The target was a protein annotated as similar to acyl carrier protein dehydratase, from Desulfocapsaceae.

Target sequence: MVECICSFGEETMENTVKEEFELPMPAGLLLPHRAPMLLVDSLQECNSERAVVLARLPEKGIFFAGDQFLPEFFVELIAQAAALQNGFIALSAGKPLHDGMLVGLEDFSLNKNGHGGERLRVVVEKTFEFGAISFLKGEVFSNEDLLATGNLKVWEDLKKP

Starting binder: MDILDEFLAGFASDFSVYLALYLLKGYPDLSKEDRRQLKEYVREQIDARPEKYKEYRETFDEV

Structure prediction before any mutation:
């Protein structure tokens, strides 16, 4: 009796979700963020190991203190790209989205200045996974120029959807 | 002092609300309009999910 109900729900949702989602996808469909905090434009490529996200380098606004560009932009950008990856994977698998926690950022490097308005490619790659902790490398490109990098540690609350 | 360490301690699924508060607290040279936009964003997020953001309310009242 109870077993039949569980079988219906799981089988139907999994098949439907996997077949309905294609890339590229606008970021606003996967994240609840809005201006001025939504920094990513779209998810271009995604699997469990790697994602490619498009964004733009700001010309003004909240990441400028006076004339000084604030590199915290790149940290948030990489974090939002990782959130897009997680959101798409969960949605595609018909699974609940778990809360995530950024528990570490290491080796952040600002390699090169870009120009405001440039299109950015954000690449996140999972480099290691141990239990609920994932290690990701984030890279931000403008064309072929690497502007910033950082290594993220993300803890996923697998017990609390 | 590592600003990034304070920054990372607040990250969860709500990283963007934490970042907005971090900018409001740490960068007094933000323009008046940018500060207004950030405050409005944070207020809307806290009001929409007050239990989730309960711990941020005091920080927000200070900015």
């Amino acid at each position: 009796m109870v077993e039949c109900i569980c079988s219906f729900g799981e089988e139907t949702m999994e098949n439907t979700v996997k077949e309905e989602f294609e890339l590229p996808m606008p970021a606003g469909l996967l994240l609840p963020h809005r201006a001025p905090m939504l920094l990513v434009d779209s998810l271009q490529e995604c699997n469990s190991e790697r994602a490619v996200v498009l964004a733009r380098l700001p010309e003004k606004g909240i990441f400028f203190a006076g004339d000084q560009f604030l590199p915290e932009f790149f940290v948030e950008l990489i974090a939002q790209a990782a959130a897009l990856q997680n959101g798409f994977i969960a949605l595609s698998a018909g699974k609940p989205l778990h809360d995530g926690m950024l528990v570490g950022l290491e080796d952040f490097s600002l390699n090169k200045n870009g120009h405001g308005g440039e299109r950015l490619r954000v690449v996140v790659e999972k480099t290691f996974e141990f239990g609920a902790i994932s290690f990701l490398k984030g890279e931000v490109f403008s064309n072929e120029d690497l502007l910033a990098t950082g290594n993220l540690k993300v803890w996923e609350d697998l017990k609390k959807p | 002092m590592d600003i990034l360490d304070e920054f990372l301690a607040g990250f969860a699924s709500d990283f963007s609300v934490y970042l907005a508060l971090y900018l409001l607290k740490g960068y007094p040279d933000l323009s008046k309009e940018d500060r207004r936009q950030l405050k409005e964003y944070v207020r809307e997020q806290i009001d929409a999910r007050p239990e989730k953001y309960k711990e941020y309310r005091e920080t927000f009242d200070e900015v």

All structures and effects on binding described here came from computation, not from experiment.

## Candidate 1: E44Q

E44, in the binder's third helix, formed a salt bridge with target R34. With E44Q, predicted binding was essentially unchanged, and the starting design remained the baseline. The glutamine only grazed R34, which suggested that the charge pair had contributed little.

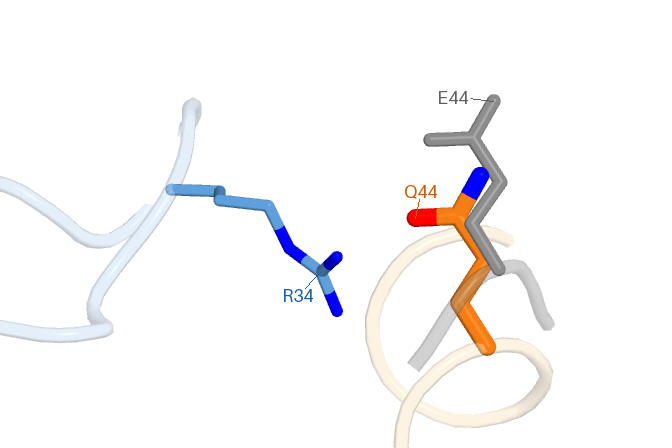
E44Q beside target R34, with the old side chain in gray, the new one in orange and the target in blue. The close-ups each come from a single predicted structure, whose polar contacts are dashed; some don't hold up in repeat predictions, and the text doesn't count them.

## Candidate 2: F11I

F11, in the loop before the binder's second helix, lay against target G100, M101 and L102. F11I was level with the baseline by the score and was not kept. The isoleucine made only glancing contact with L102 and the binder shifted, perhaps compensating for the missing ring.

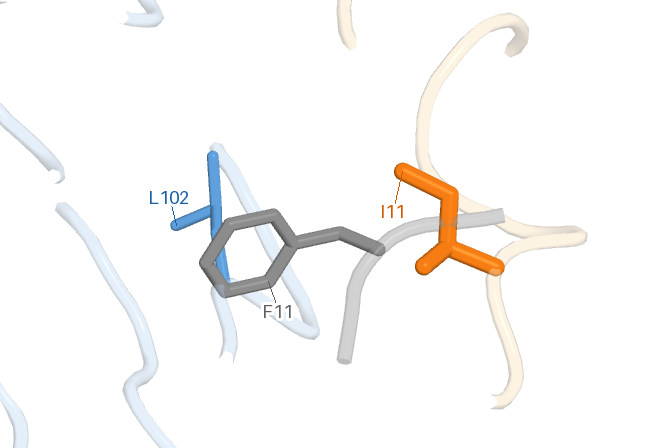
F11I near target L102, with the old binder overlaid on the new pose.

## Candidate 3: L30I

L30, in the loop between the binder's second and third helices, rested on target I62. The L30I candidate was predicted to bind far more tightly and became the baseline. I30 sat on target A65 instead, binder D29 gained a backbone-to-backbone hydrogen bond with target G66, and binder L23 moved from target I62 to F63. Isoleucine branches next to the backbone, which may have favored a loop shape suited to pairing with the target's loop.

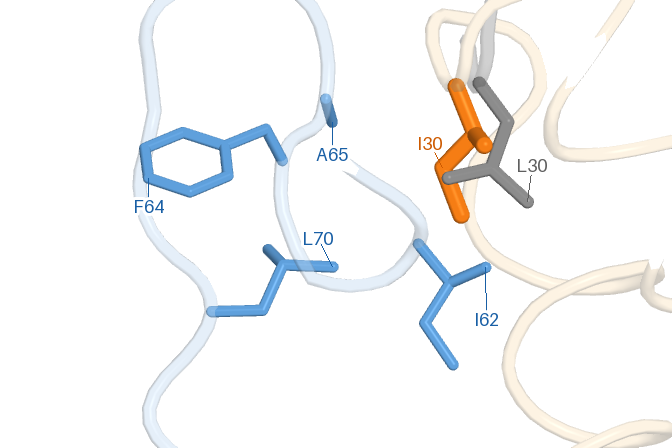
L30I with target I62, F64, A65 and L70.

## Candidate 4: A12G+L23I

Both mutations fell in the binder's second helix, where A12 brushed target M101 and L23 packed against target F63. A12G+L23I was far inferior by the score and was dropped. G12 lightly touched target M101, L102 and V103, and I23 met target I62, F63 and L70, while binder S16 lost its hydrogen bonds to the target. Both new residues suit a helix less well than those they replaced, so either could have unsettled it.

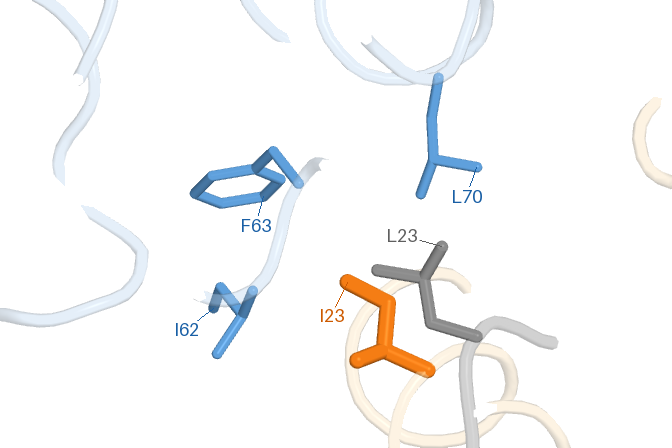
L23I with target I62, F63 and L70.

## Candidate 5: L19I

L19, midway along the binder's second helix, contacted target M37, F63 and E76. Predicted binding was improved by L19I, which joined L30I in the baseline. I19 kept M37 and E76 but gave up F63. Farther away, binder M1 and A9 settled on target V75 and V103, respectively, and binder G10 formed a main-chain hydrogen bond with target L102. The reshaped side chain may have let the binder's N-terminal portion seat better.

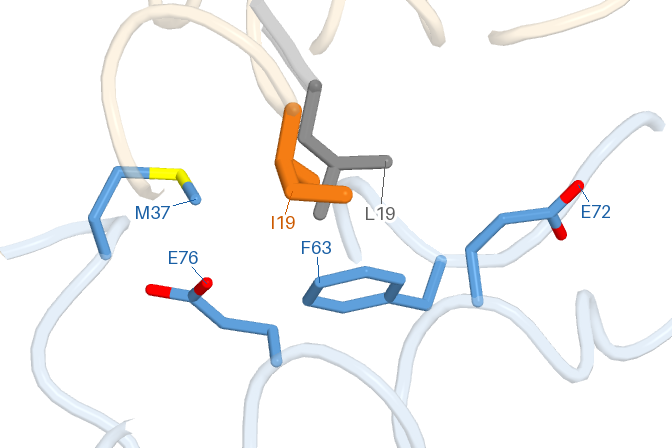
L19I among target M37, F63, E72 and E76.

## Candidate 6: G10L

G10L replaced the binder loop glycine whose backbone bonded to that of target L102. Predicted binding was greatly reduced, and the baseline stood. The binder could no longer be placed reliably, so there were no new contacts to interpret. Glycine's small size and unusual backbone freedom may have been needed to approach the target strand.

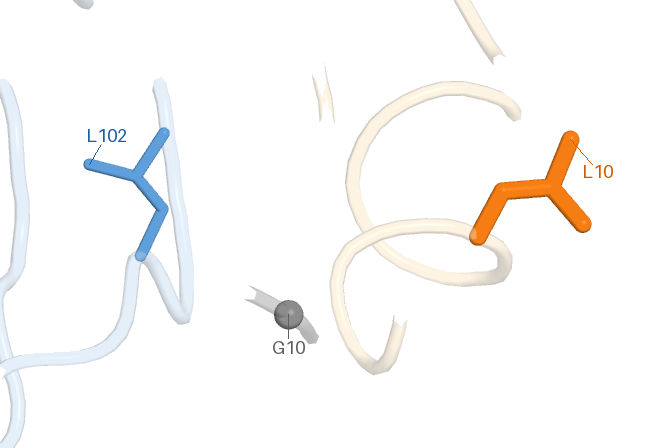
G10L near target L102, with the variant overlaid on the earlier design's pose.

## Candidate 7: M1F

The binder's N-terminal M1 lay against target P71, E72 and V75. The M1F candidate was predicted to bind much more weakly and was discarded. F1 found no consistent partner on the target, possibly because a rigid ring could not fit where the flexible methionine had.

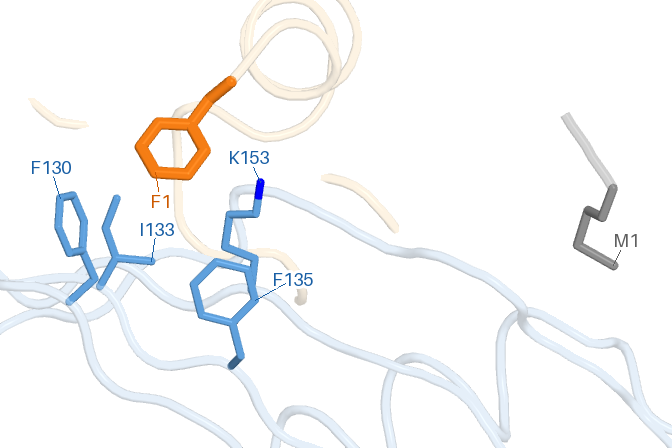
M1F with target F130, I133, F135 and K153, the old binder overlaid on the new pose.

## Candidate 8: L23K

L23K put a charge in the binder's second helix, where leucine had touched target F63. It proved far inferior by the score, and L23 stayed. The lysine formed a salt bridge with target E72 and both packed against target I62 and hydrogen-bonded to its backbone. However, the binder shifted, and its A9 and G10 lost their hold on target V103 and L102. The new polar contacts apparently did not repay the loss of hydrophobic packing and strand pairing.

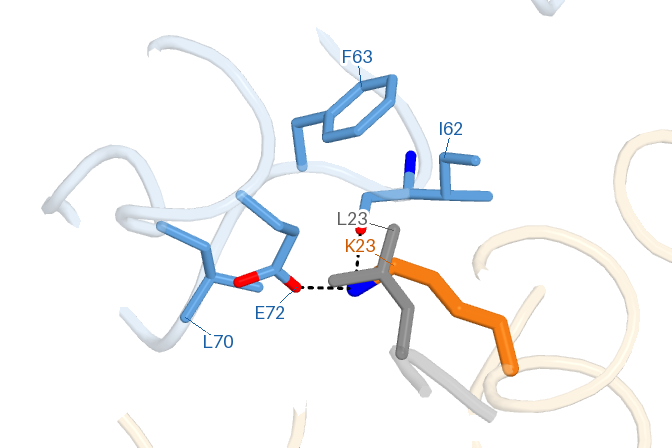
L23K with target I62, F63, L70 and E72.

## Candidate 9: S16A+Q37E

S16, in the binder's second helix, hydrogen-bonded to target H33 and E76, while Q37, in its third, grazed target P36. S16A+Q37E was predicted to bind more tightly, and both mutations entered the baseline. A16 traded the hydrogen bonds for packing against target M37, and binder E37 sat more fully on P36. A small, nonpolar, helix-favoring residue plausibly suited the methionine, but neither mutation was tested alone, so the credit could not be assigned.

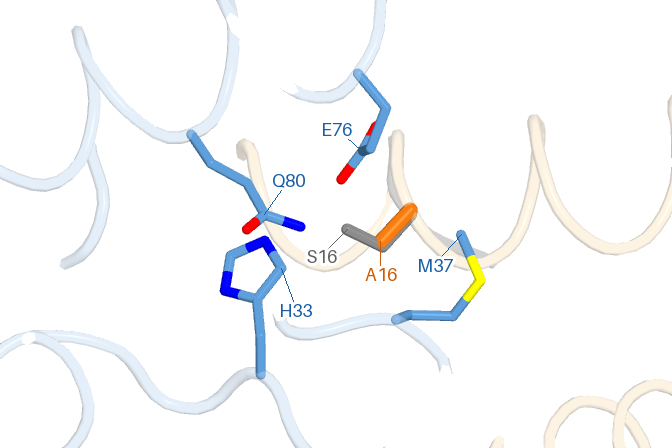
S16A with target H33, M37, E76 and Q80.

## Candidate 10: S13E+F15M

Early in the binder's second helix, S13 hydrogen-bonded to target D99 through both backbone and side chain, and F15 nestled among target V75, E76, A79, L102 and L105. Predicted binding was reduced by S13E+F15M, and the pair was not kept. E13 touched target P32 but brought its negative charge near D99, while M15 retained only A79 and L102. Either repulsion or thinner packing could have been responsible, and new salt bridges from binder R49 and K52 to D99 did not make up the difference.

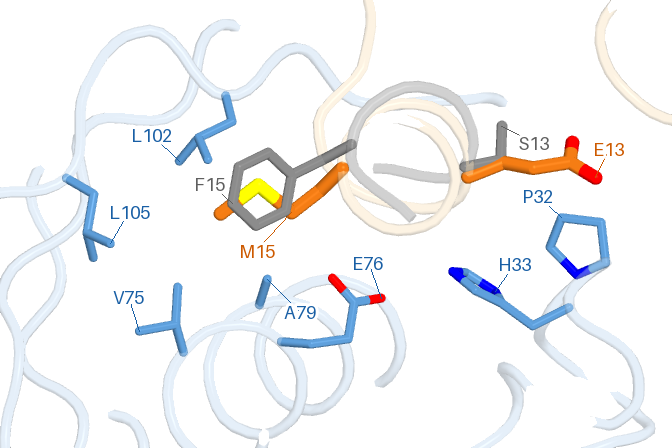
S13E+F15M with target P32, H33, V75, E76, A79, L102 and L105.

## Candidate 11: A9V+Y22R

Binder loop residue A9 rested on target V103, and Y22, in the binder's second helix, on target E72. A9V+Y22R was far inferior by the score, leaving the baseline in place. V9 still met V103, and R22 added a salt bridge to its packing with E72. Elsewhere, binder F7 and F15 came away from target L105, and binder Y27 from target A65. One or both mutations probably disturbed the surrounding fit.

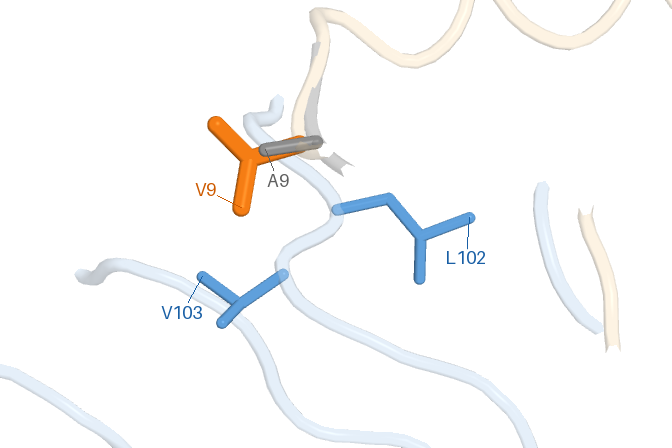
A9V beside target L102 and V103.

## Candidate 12: S13E

S13E was next tried alone, again replacing the binder serine that bonded to target D99. Predicted binding was about the same, and the baseline kept S13. E13 preserved the backbone hydrogen bond to D99 and lay against target P32. The serine hydroxyl therefore seemed dispensable, which pointed to F15M, alone or in combination, as the likelier source of the loss in candidate 10.

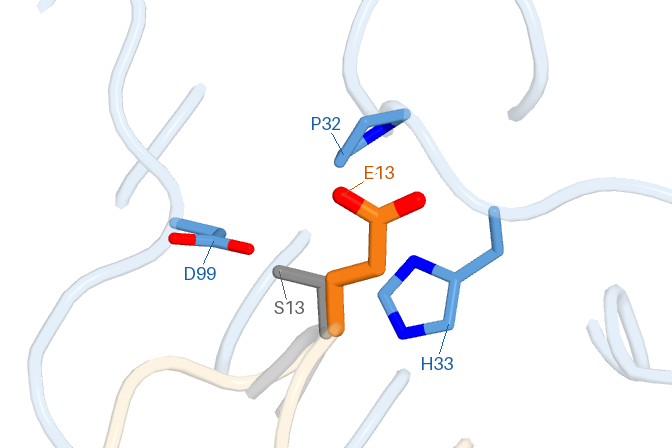
S13E with target P32, H33 and D99.

## Candidate 13: G26L

G26, at the end of the binder's second helix, had no persistent contact with the target. G26L was comparable to the baseline by the score and was not adopted. The leucine only skimmed target E72, so this position appeared to offer room for a side chain but little for it to grip.

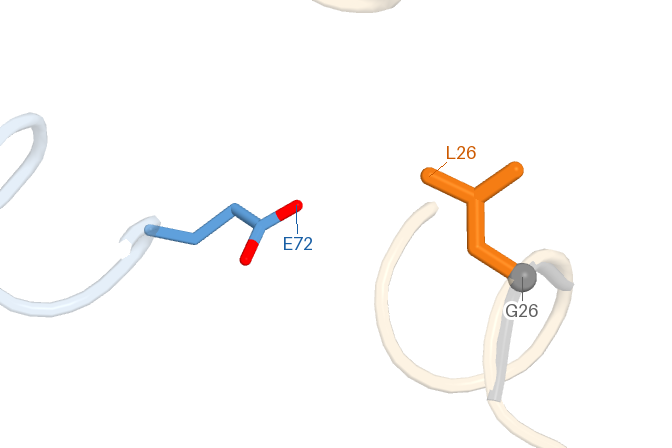
G26L near target E72.

## Candidate 14: D14G

D14, in the binder's second helix, also lacked a regular target partner. The D14G candidate was predicted to bind far more weakly and was set aside. G14 made no lasting contact either, but the binder moved: its F11 gained target A83, G100 and V154, while its F7, A9 and G10 lost target L105, V103 and L102. Glycine may have loosened the start of the helix and displaced the preceding loop.

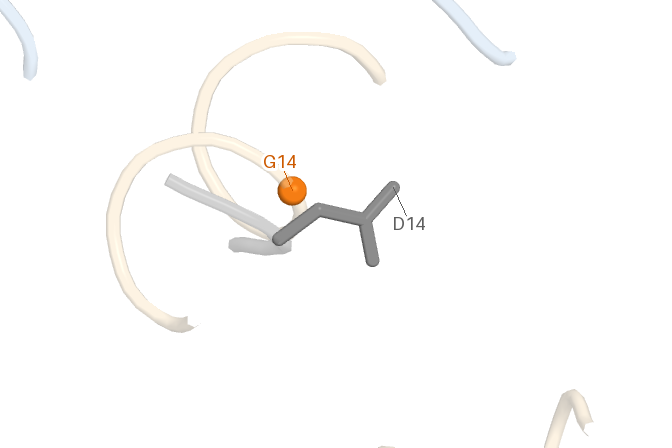
D14G, with no target residue near enough to be drawn.

## Candidate 15: M1F+D14G

In this baseline, the binder's terminal M1 only brushed target V75, and its helical D14 had no stable target contact. Predicted binding was sharply reduced by M1F+D14G, and neither mutation was retained. Neither new residue engaged the target steadily, and the binder shifted, losing packing against target D99, V103 and L105. Each mutation had already fared badly alone, so both may have contributed.

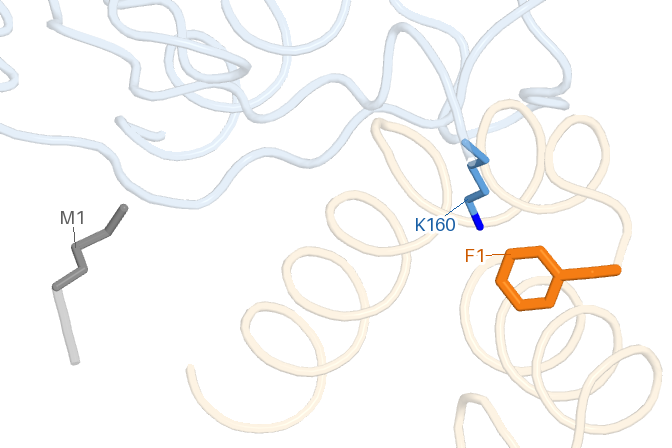
M1F with target K160, the old binder overlaid on the new pose.

## Candidate 16: A20K+I30E

A20, in the binder's second helix, touched target M37, and binder loop residue I30 by now lay on target A65 and L70. A20K+I30E was far inferior by the score and was rejected. No dependable model of the complex emerged. Both mutations put charges against nonpolar surfaces, a likely penalty, although their effects could not be separated.

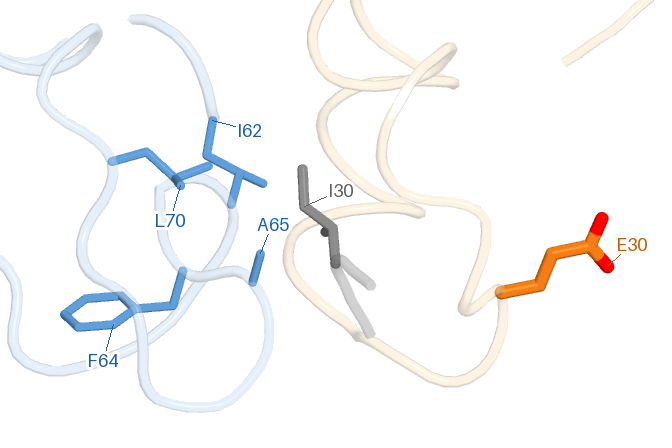
I30E with target I62, F64, A65 and L70, the variant overlaid on the earlier design's pose.

## Candidate 17: F15A

F15A removed the ring through which the binder's second helix reached target V75, E76, A79, L102 and L105. The candidate was predicted to bind much more weakly, so F15 stayed. Alanine scarcely reached E76 and L102, and the backbone hydrogen bonds from binder G10 and A12 to target L102 and H33 disappeared. Together with candidate 10, this suggested that a large ring was needed to fill the space between the target's helix and strand.

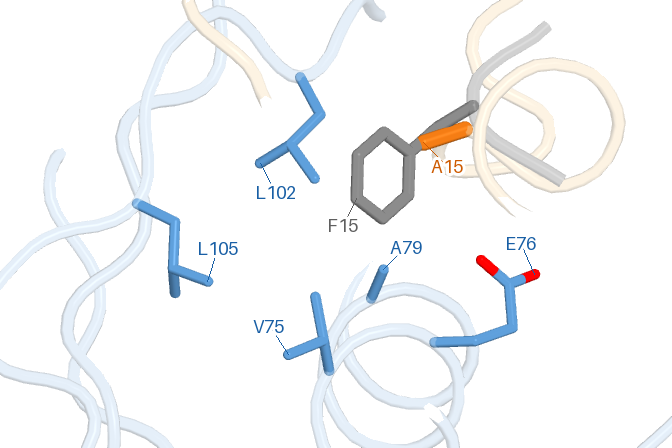
F15A among target V75, E76, A79, L102 and L105.

## Candidate 18: Q45M

Q45, in the binder's third helix, made no sustained contact with the target. With Q45M, predicted binding was greatly reduced, and the baseline was retained. The binder's placement became uncertain, and the contacts offered no explanation.

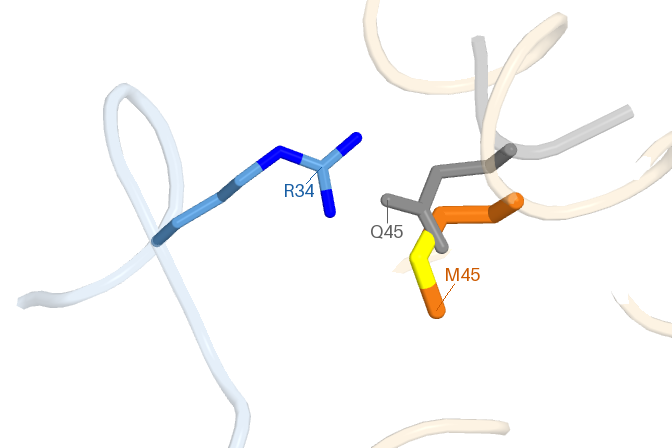
Q45M with target R34.

## The final design

The best design overall was candidate 9, which carried S16A+L19I+L30I+Q37E. It was far superior to the start by the score, and its interface was modelled with confidence.

Final binder: MDILDEFLAGFASDFAVYIALYLLKGYPDISKEDRRELKEYVREQIDARPEKYKEYRETFDEV

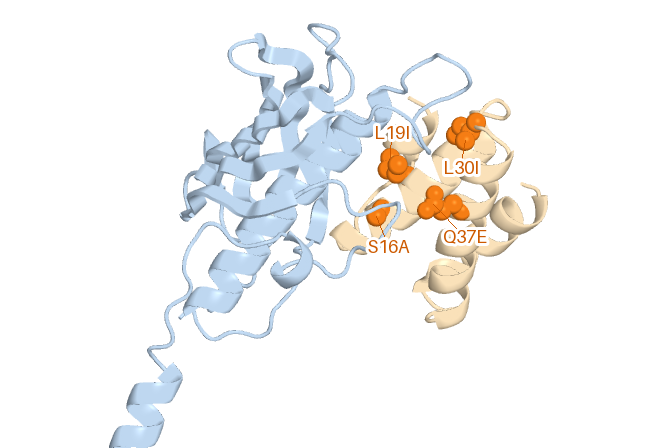
The whole final complex, with the target in pale blue, the binder in pale orange and the side chains that differ from the start as orange spheres.

## What the predictions favored

The predictions favored a largely nonpolar face on the binder's second helix. Phenylalanine was preferred at position 15, where it spanned target V75, E76, A79, L102 and L105. Binder A16, I19 and A20 covered target M37, with isoleucine preferred to leucine at 19, while binder L23 met target F63. A16 was favored as part of a pair with binder E37, which lay on target P36.

The binder loops on either side supplied backbone hydrogen bonds. On one side, glycine at 10 paired with target L102, next to the packing of binder F7 and A9. On the other, isoleucine at 30 and tyrosine at 27 covered target A65 and L70, while binder D29 paired with target G66.

The predictions argued against shrinking binder F15, enlarging G10, placing glycine at 14, or introducing M1F or Q45M. Candidates that put charges at the binder's packing positions 20, 22, 23 or 30 also fared poorly, although only the charge at 23 was tested alone. New salt bridges to target E72 or D99 never accompanied an improvement, whereas every gain in predicted binding came from modest side-chain changes that adjusted packing and preserved or extended backbone pairing.